Nanobody variants against the CBM6 domain of xylanase A

The target was the CBM6 domain of endo-1,4-beta-xylanase A from Thermoclostridium stercorarium.

Target sequence: SNIQAEDYDSSYGPNLQIFSLPGGGSAIGYIENGYSTTYKNIDFGDGATSVTARVATQNATTIQVRLGSPSGTLLGTIYVGSTGSFDTYRDVSATISNTAGVKDIVLVFSGPVNVDWFVFS

Starting nanobody sequence: EVQLVESGGGVVQPGRSLRLSCAASGFTISYYAMHWVRQAPGKGLEWIGNIFLNGNTKYNPSLKSLVTISRDDSTNTLYLQMNSLRAEDTAIYYCARDSGGPPPDIEYFDSWGKGTLVTVSS

Modelled complex:
Amino acid sequence: SNIQAEDYDSSYGPNLQIFSLPGGGSAIGYIENGYSTTYKNIDFGDGATSVTARVATQNATTIQVRLGSPSGTLLGTIYVGSTGSFDTYRDVSATISNTAGVKDIVLVFSGPVNVDWFVFS
Amino acid sequence: EVQLVESGGGVVQPGRSLRLSCAASGFTISYYAMHWVRQAPGKGLEWIGNIFLNGNTKYNPSLKSLVTISRDDSTNTLYLQMNSLRAEDTAIYYCARDSGGPPPDIEYFDSWGKGTLVTVSS
């Protein structure tokens, strides 16, 4: 199921905020290069090779998906193109290294992007 | 309906302090990053600073020592405290609501007040 971006267990980013979306739910944003969010005990089951994130941004950026810590093993990189605005959300997918079982996952950001949710499959 | 109404402007002498208020209605002020912006006569808009949802503030470096932004969640009101006012601080002062999520950028503010005029004159 979808992992809500605001349901992180810990984060780095002095200006990172959780905010409400029109139509319900929440997103994280005010993100700058080097910010990160950590999600503990994510169950990949028998394995996942893909990540999909619902994102909004004005300029191209990246989100790294890492194991365990912001400097942990890089599973994959989500390349996020402009969605037209920080209010226009679209789903973006990337390949990740096959990952199974229960893991802690960290998103590491290279620049401004709003994230509603993400999911591994 | 989202509305922002600034008040507290007027004529003040150089060296004095002034506190501006921005009453918000139609939304909960603590759910958005809120900003102060000013426009001096004949000049463009100048971002003063903001207060984020969690209460952290960020300021224009050129104004940092002169201003403080706060908010009162119980009255849904944003404040700008200005100290040691100078003639160059004469401007229309606006409060604005962030559209949500981008780093502070005037282009992304989705609601603005009408502004309140501050004139610093001896």
């Amino acid at each position: 199921s979808n992992i809500q971006a605001e349901d992180y267990d810990s984060s780095y980013g002095p200006n990172l905020q959780i905010f409400s979306l029109p139509g319900g739910g929440s997103a994280i944003g005010y993100i700058e290069n080097g910010y990160s969010t950590t999600y503990k005990n994510i169950d990949f089951g028998d394995g996942a090779t893909s990540v999909t994130a619902r994102v909004a941004t004005q300029n191209a950026t990246t989100i790294q998906v890492r194991l365990g810590s912001p400097s942990g093993t890089l599973l994959g990189t989500i390349y996020v193109g402009s969605t037209g605005s920080f209010d226009t959300y679209r789903d973006v997918s990337a390949t990740i290294s096959n990952t199974a079982g229960v893991k802690d996952i960290v998103l590491v950001f290279s620049g401004p992007v709003n994230v509603d949710w993400f999911v591994f499959s | 309906e989202v509305q922002l109404v600034e008040s507290g402007g007027g004529v003040v002498q150089p060296g004095r302090s002034l506190r501006l208020s921005c009453a918000a209605s139609g939304f909960t002020i603590s759910y958005y990053a809120m900003h102060w912006v000013r426009q001096a006569p004949g000049k463009g808009l100048e971002w003063i600073g903001n207060i984020f949802l969690n209460g952290n503030t960020k300021y224009n470096p050129s104004l940092k020592s002169l201003v403080t932004i706060s908010r009162d969640d119980s009255t849904n009101t944003l404040y700008l405290q200005m100290n040691s006012l100078r003639a160059e601080d004469t401007a229309i002062y606006y409060c604005a609501r962030d559209s949500g999520g981008p780093p502070p950028d005037i282009e992304y503010f989705d609601s603005w007040g009408k502004g309140t005029l501050v004139t610093v004159s001896s």

All structures and binding outcomes described here were computed predictions, and none was measured.

1. The first candidate carried D98S in CDR3, where the binder's Asp98 had rested against target Tyr30 and hydrogen-bonded to it. The replacement was predicted to be strongly beneficial, and this became the parent sequence. Ser98 and binder Ala33 both made backbone hydrogen bonds to Tyr30. Binder Ser99 gained one to target Asn114, and binder Lys58 formed a salt bridge with target Glu32, although a few other contacts lapsed. A small, uncharged side chain probably let the loops settle around the tyrosine without the cost of burying a carboxylate.

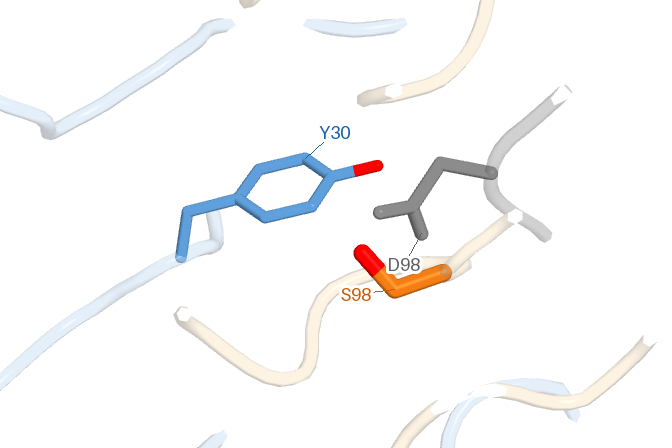
D98S beside target Tyr30, with the old side chain in gray, the new one in orange and the target in blue. In every panel, a dashed line is a polar contact in that particular model; the text follows the consensus of the predictions, so the two can differ.

2. S99L changed the next CDR3 residue, a serine whose backbone bonded to target Asn114. This was predicted to be deleterious, so the parent sequence stayed. Leu99 kept that bond and reached target Phe86 and Asp87, but hydrogen bonds from binder Gly100 to target Tyr30 and from binder Tyr108 to target Asn59 disappeared. Fitting the leucine may have displaced the rest of the loop.

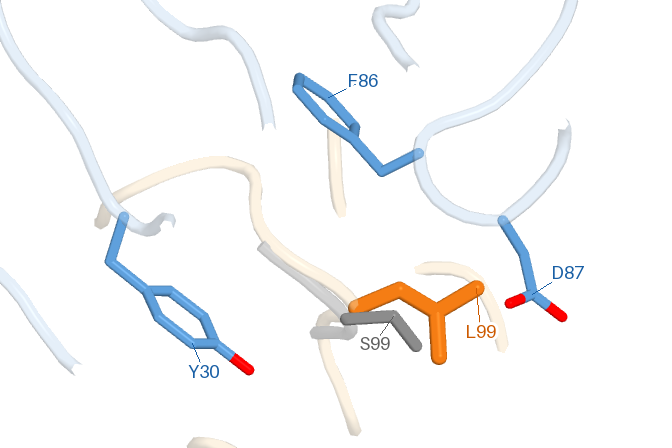
S99L with target Tyr30, Phe86 and Asp87.

3. P102F replaced a CDR3 proline that lay against target Tyr30, Glu32 and Pro112. It was predicted to be severely damaging. Phe102 still touched Glu32 and Pro112 but not Tyr30. Despite new contacts elsewhere, binder Gly100 lost its hydrogen bonds to Tyr30 and binder Lys58 lost its salt bridge. Proline's compact, rigid ring probably maintained a turn that phenylalanine could not.

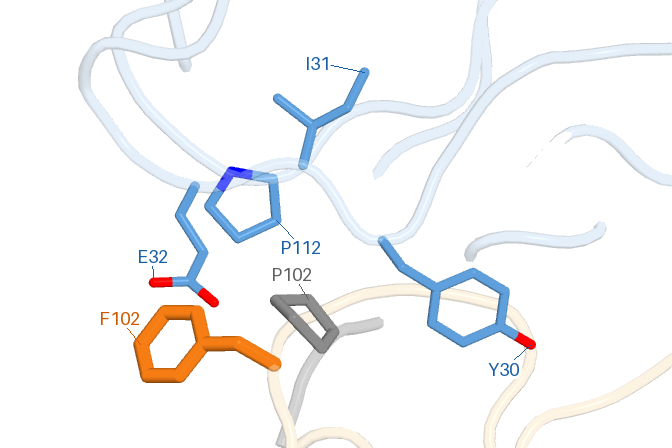
P102F among target Tyr30, Ile31, Glu32 and Pro112.

4. In CDR1, A33M lengthened an alanine that touched target Tyr30 and bonded to it through the backbone. The change was predicted to be very harmful. Met33 preserved both interactions, but binder Phe52 came off Tyr30, binder Asn54 lost its backbone bond to target Gln17, and the Lys58 salt bridge broke. The extra bulk may have pushed CDR2 away, outweighing gains elsewhere.

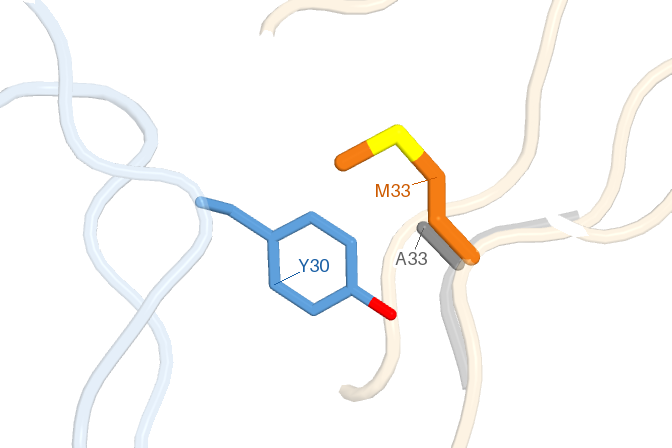
A33M next to target Tyr30.

5. G101W put tryptophan at a CDR3 glycine that had only grazed target Tyr30 and Phe86. This candidate's replacement was predicted to be highly deleterious. The nanobody could not be placed reliably, so no new contacts could be assigned. The loop may have needed glycine's small size or backbone freedom.

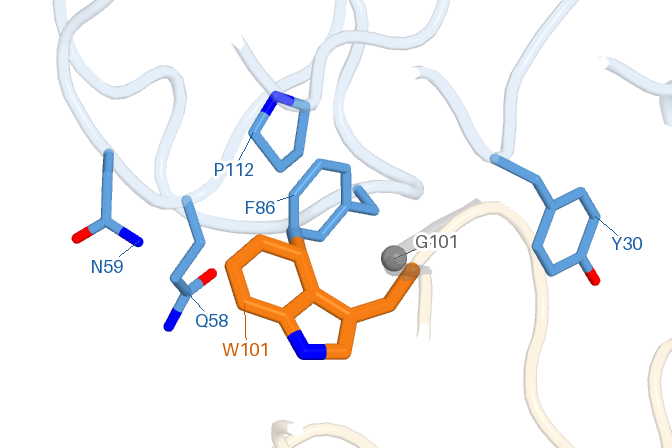
G101W with target Tyr30, Gln58, Asn59, Phe86 and Pro112.

6. This candidate combined Y31M, F52Q and P102L, one in each CDR. Binder Tyr31 had brushed target Phe19, Phe52 had lain across target Asn15, Gln17 and Tyr30, and Pro102 had met target Tyr30, Glu32 and Pro112. Together they were predicted to be very damaging. No dependable binding geometry emerged. Removing two well-seated rings was a plausible cause, but no single replacement could be blamed.

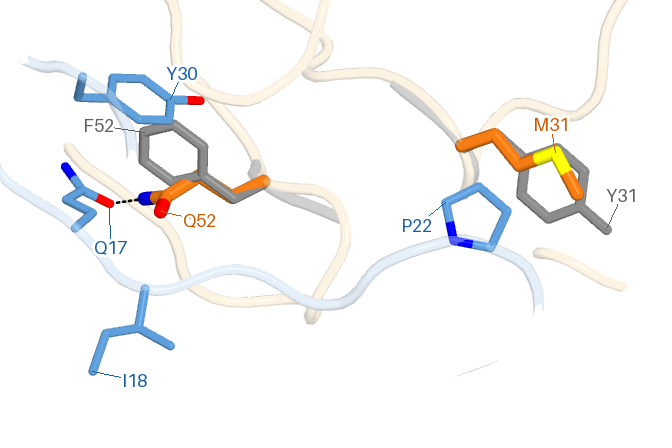
F52Q and Y31M near target Gln17, Ile18, Pro22 and Tyr30, with the old binder overlaid on the new pose.

7. K58N removed the CDR2 lysine that paired with target Glu32, and it was predicted to be harmful. Asn58 made only glancing contact with target Asn15. Binder Arg97 gained a salt bridge to target Asp87, but binder Gly100 and Pro102 lost interactions with target Tyr30. The cost could have come from the missing charge pair, the CDR3 rearrangement or both.

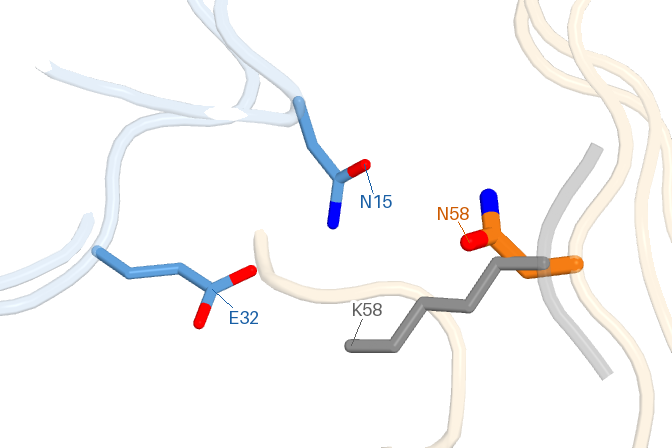
K58N with target Asn15 and Glu32.

8. E107L altered a CDR3 glutamate whose backbone bonded to target Gln58. The replacement was predicted to be neutral and was not carried forward. Leu107 made the same bond, although neighboring Tyr108 lost its hydrogen bond to target Asn59. A contact made through the main chain probably depended little on the side chain.

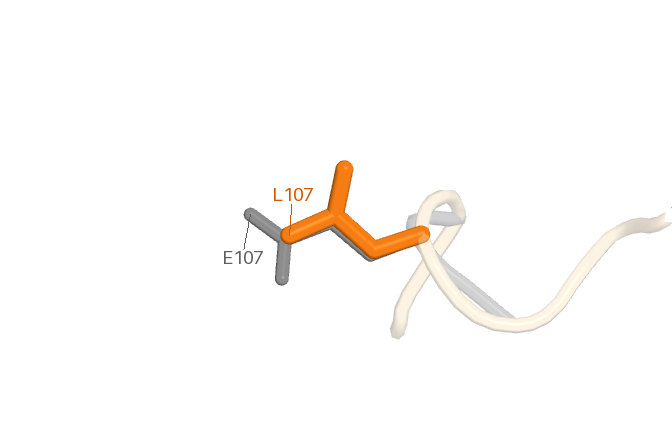
E107L, with no target residue near enough to be drawn.

9. F52E put an acid in CDR2 where phenylalanine had covered target Asn15, Gln17 and Tyr30. It was predicted to be strongly deleterious, and the modelled complex was too uncertain to interpret. Glutamate lacks a broad aromatic face and is costly to remove from water, either of which could have mattered.

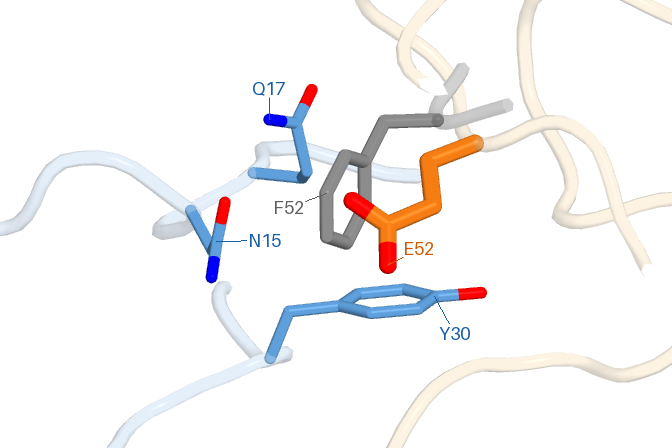
F52E with target Asn15, Gln17 and Tyr30.

10. With P102I, a branched side chain replaced the CDR3 proline lying against target Tyr30, Glu32 and Pro112. The effect was predicted to be very harmful, with no trustworthy placement of the binder. Together with P102F, this suggested that hydrophobicity could not substitute for proline's shape and backbone constraint.

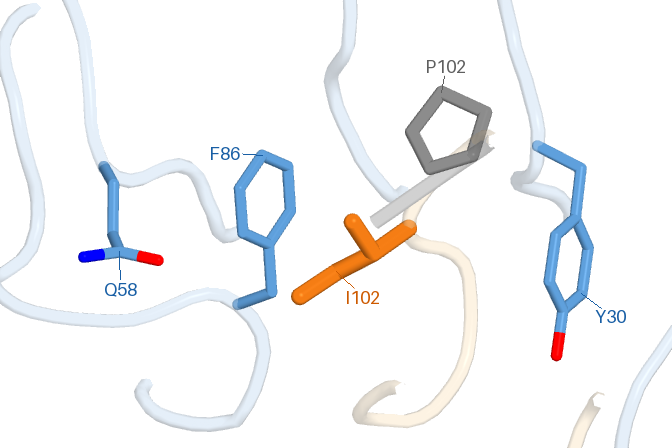
P102I near target Tyr30, Gln58 and Phe86, with the old binder superimposed on the new pose.

11. F52T exchanged the CDR2 ring contacting target Asn15, Gln17 and Tyr30 for a small polar residue. This was predicted to be severely damaging, and the binding arrangement was left unresolved. Since uncharged threonine fared badly just as glutamate had, loss of the phenyl ring was a likelier common cause than charge.

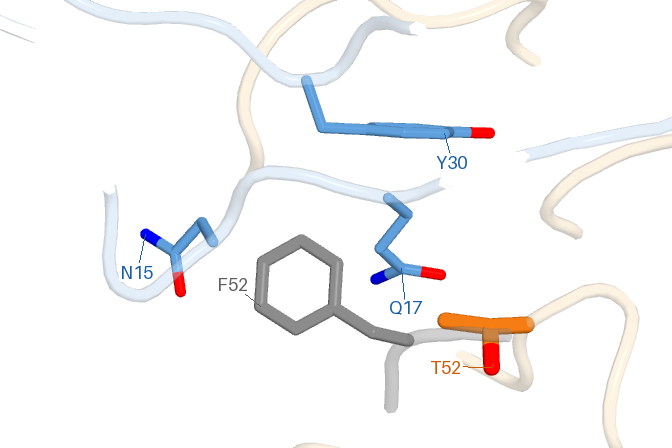
F52T beside target Asn15, Gln17 and Tyr30.

12. S99V placed valine at the CDR3 serine that bonded through its backbone to target Asn114. The replacement was predicted to be harmful. Val99 retained the bond and added contacts with target Phe19 and Asp87, while binder Asn54 settled against target Gln17. These gains did not explain the result.

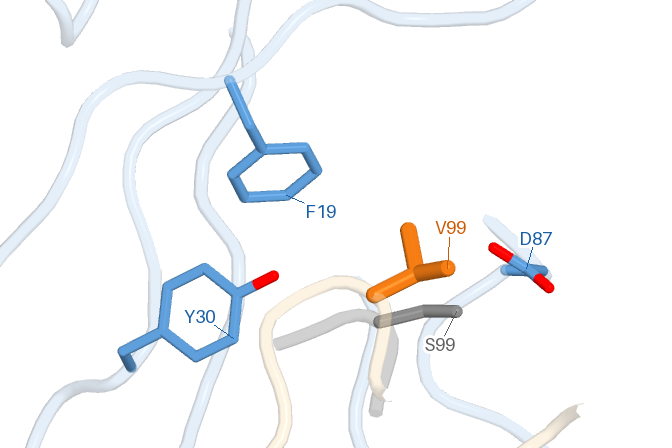
S99V with target Phe19, Tyr30 and Asp87.

13. M34I, L53P and S99Q came together. Met34 in CDR1 had no consistent target contact. Leu53 in CDR2 had touched target Gln17, Phe19 and Tyr30, with a backbone bond to Gln17, and Ser99 had its backbone bond to target Asn114. The combination was predicted to be advantageous and became the parent sequence. Ile34 likewise made no steady contact, and Pro53 kept the packing without the hydrogen bond. Gln99 held on to Asn114 while touching and hydrogen-bonding to target Asp87, and binder Tyr31 reached target Ser20 and Leu21. The binder's Lys58 salt bridge and Gly100 bonds to Tyr30 were lost, so neither was indispensable. A stiffer CDR2 or the new contacts may have helped, but the contributions could not be separated.

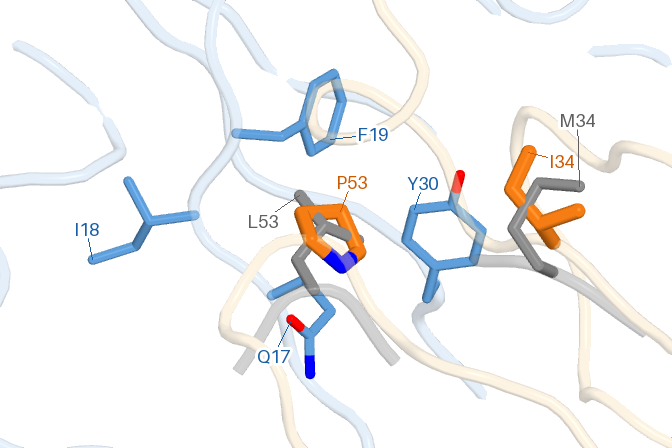
L53P and M34I with target Gln17, Ile18, Phe19 and Tyr30.

14. The next candidate carried F52Y, P53L and G101E. In the parent sequence, Phe52 had contacted target Asn15, Gln17 and Tyr30, Pro53 had contacted target Gln17, Phe19 and Tyr30, and Gly101 had skimmed target Tyr30, Phe86 and Pro112. The set was predicted to be highly deleterious and gave no reliable complex. Crowding at position 101 would have been consistent with G101W, though either CDR2 replacement could also have contributed.

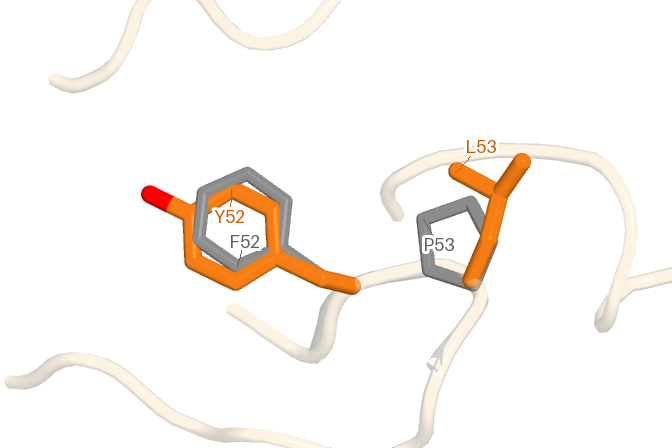
P53L and F52Y, with the old binder overlaid on the new pose and no target residue near enough to be drawn.

15. Q99P replaced the CDR3 glutamine that touched and hydrogen-bonded to target Asp87 and made a backbone bond to target Asn114. It was predicted to be helpful, and the candidate became the parent sequence. Pro99 gave up the Asp87 hydrogen bond, kept the Asn114 bond and nestled against target Phe86 and Asp87. Binder Arg97 formed a salt bridge with Asp87, while binder Asn54 and Pro102 gained packing against target Gln17 and Pro112, respectively. Leucine at position 99 had reached the same residues without benefit, so proline's advantage probably lay in shaping the backbone.

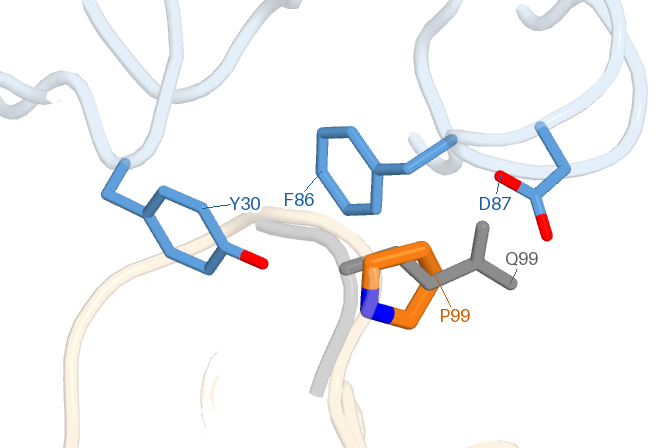
Q99P with target Tyr30, Phe86 and Asp87.

16. Y31R changed the CDR1 tyrosine lying along target Ser20, Leu21 and Pro22. It was predicted to be tolerated, with essentially no change, and the parent sequence was retained. Arg31 touched only Ser20, and binder Pro99 lost its packing against target Asp87. Those lost contacts apparently contributed little.

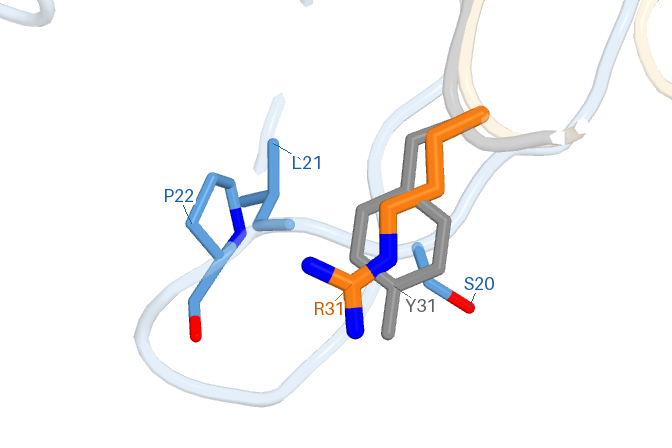
Y31R beside target Ser20, Leu21 and Pro22.

The best design overall was candidate 15, which carried M34I, L53P, D98S and S99P relative to the start. Together these replacements were predicted to be strongly beneficial, and the interface was modelled with confidence.

Final sequence: EVQLVESGGGVVQPGRSLRLSCAASGFTISYYAIHWVRQAPGKGLEWIGNIFPNGNTKYNPSLKSLVTISRDDSTNTLYLQMNSLRAEDTAIYYCARSPGGPPPDIEYFDSWGKGTLVTVSS

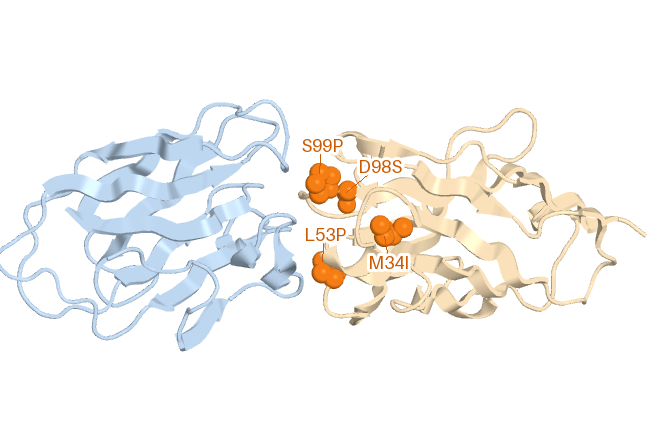
The whole final complex, with the target in pale blue, the binder in pale orange and side chains that differ from the start as orange spheres.

The predictions favored a binder that surrounded target Tyr30 using all three CDRs. That meant a small alanine at 33, a small, uncharged serine at 98 and phenylalanine at 52, which also covered target Asn15 and Gln17. Binder Pro53 and Asn54 extended this patch, although Pro53 was never assessed alone. In CDR3, the preferred residues were proline at 99, against target Phe86 and Asp87 with a backbone bond to Asn114, glycine at 101, and proline at 102, against target Glu32 and Pro112. Binder Arg97 supplied a charge partner for Asp87. Lysine was preferred to asparagine at binder position 58, even though its salt bridge was absent from the final complex, while positions 31 and 107 each accepted a very different side chain.

The predictions disfavored bulk at binder positions 33 and 101, aspartate at 98, leucine or valine at 99, and the loss of Phe52 or Pro102. Extra contacts alone were a poor guide, and compact residues that appeared to preserve the fit of the loops generally did better.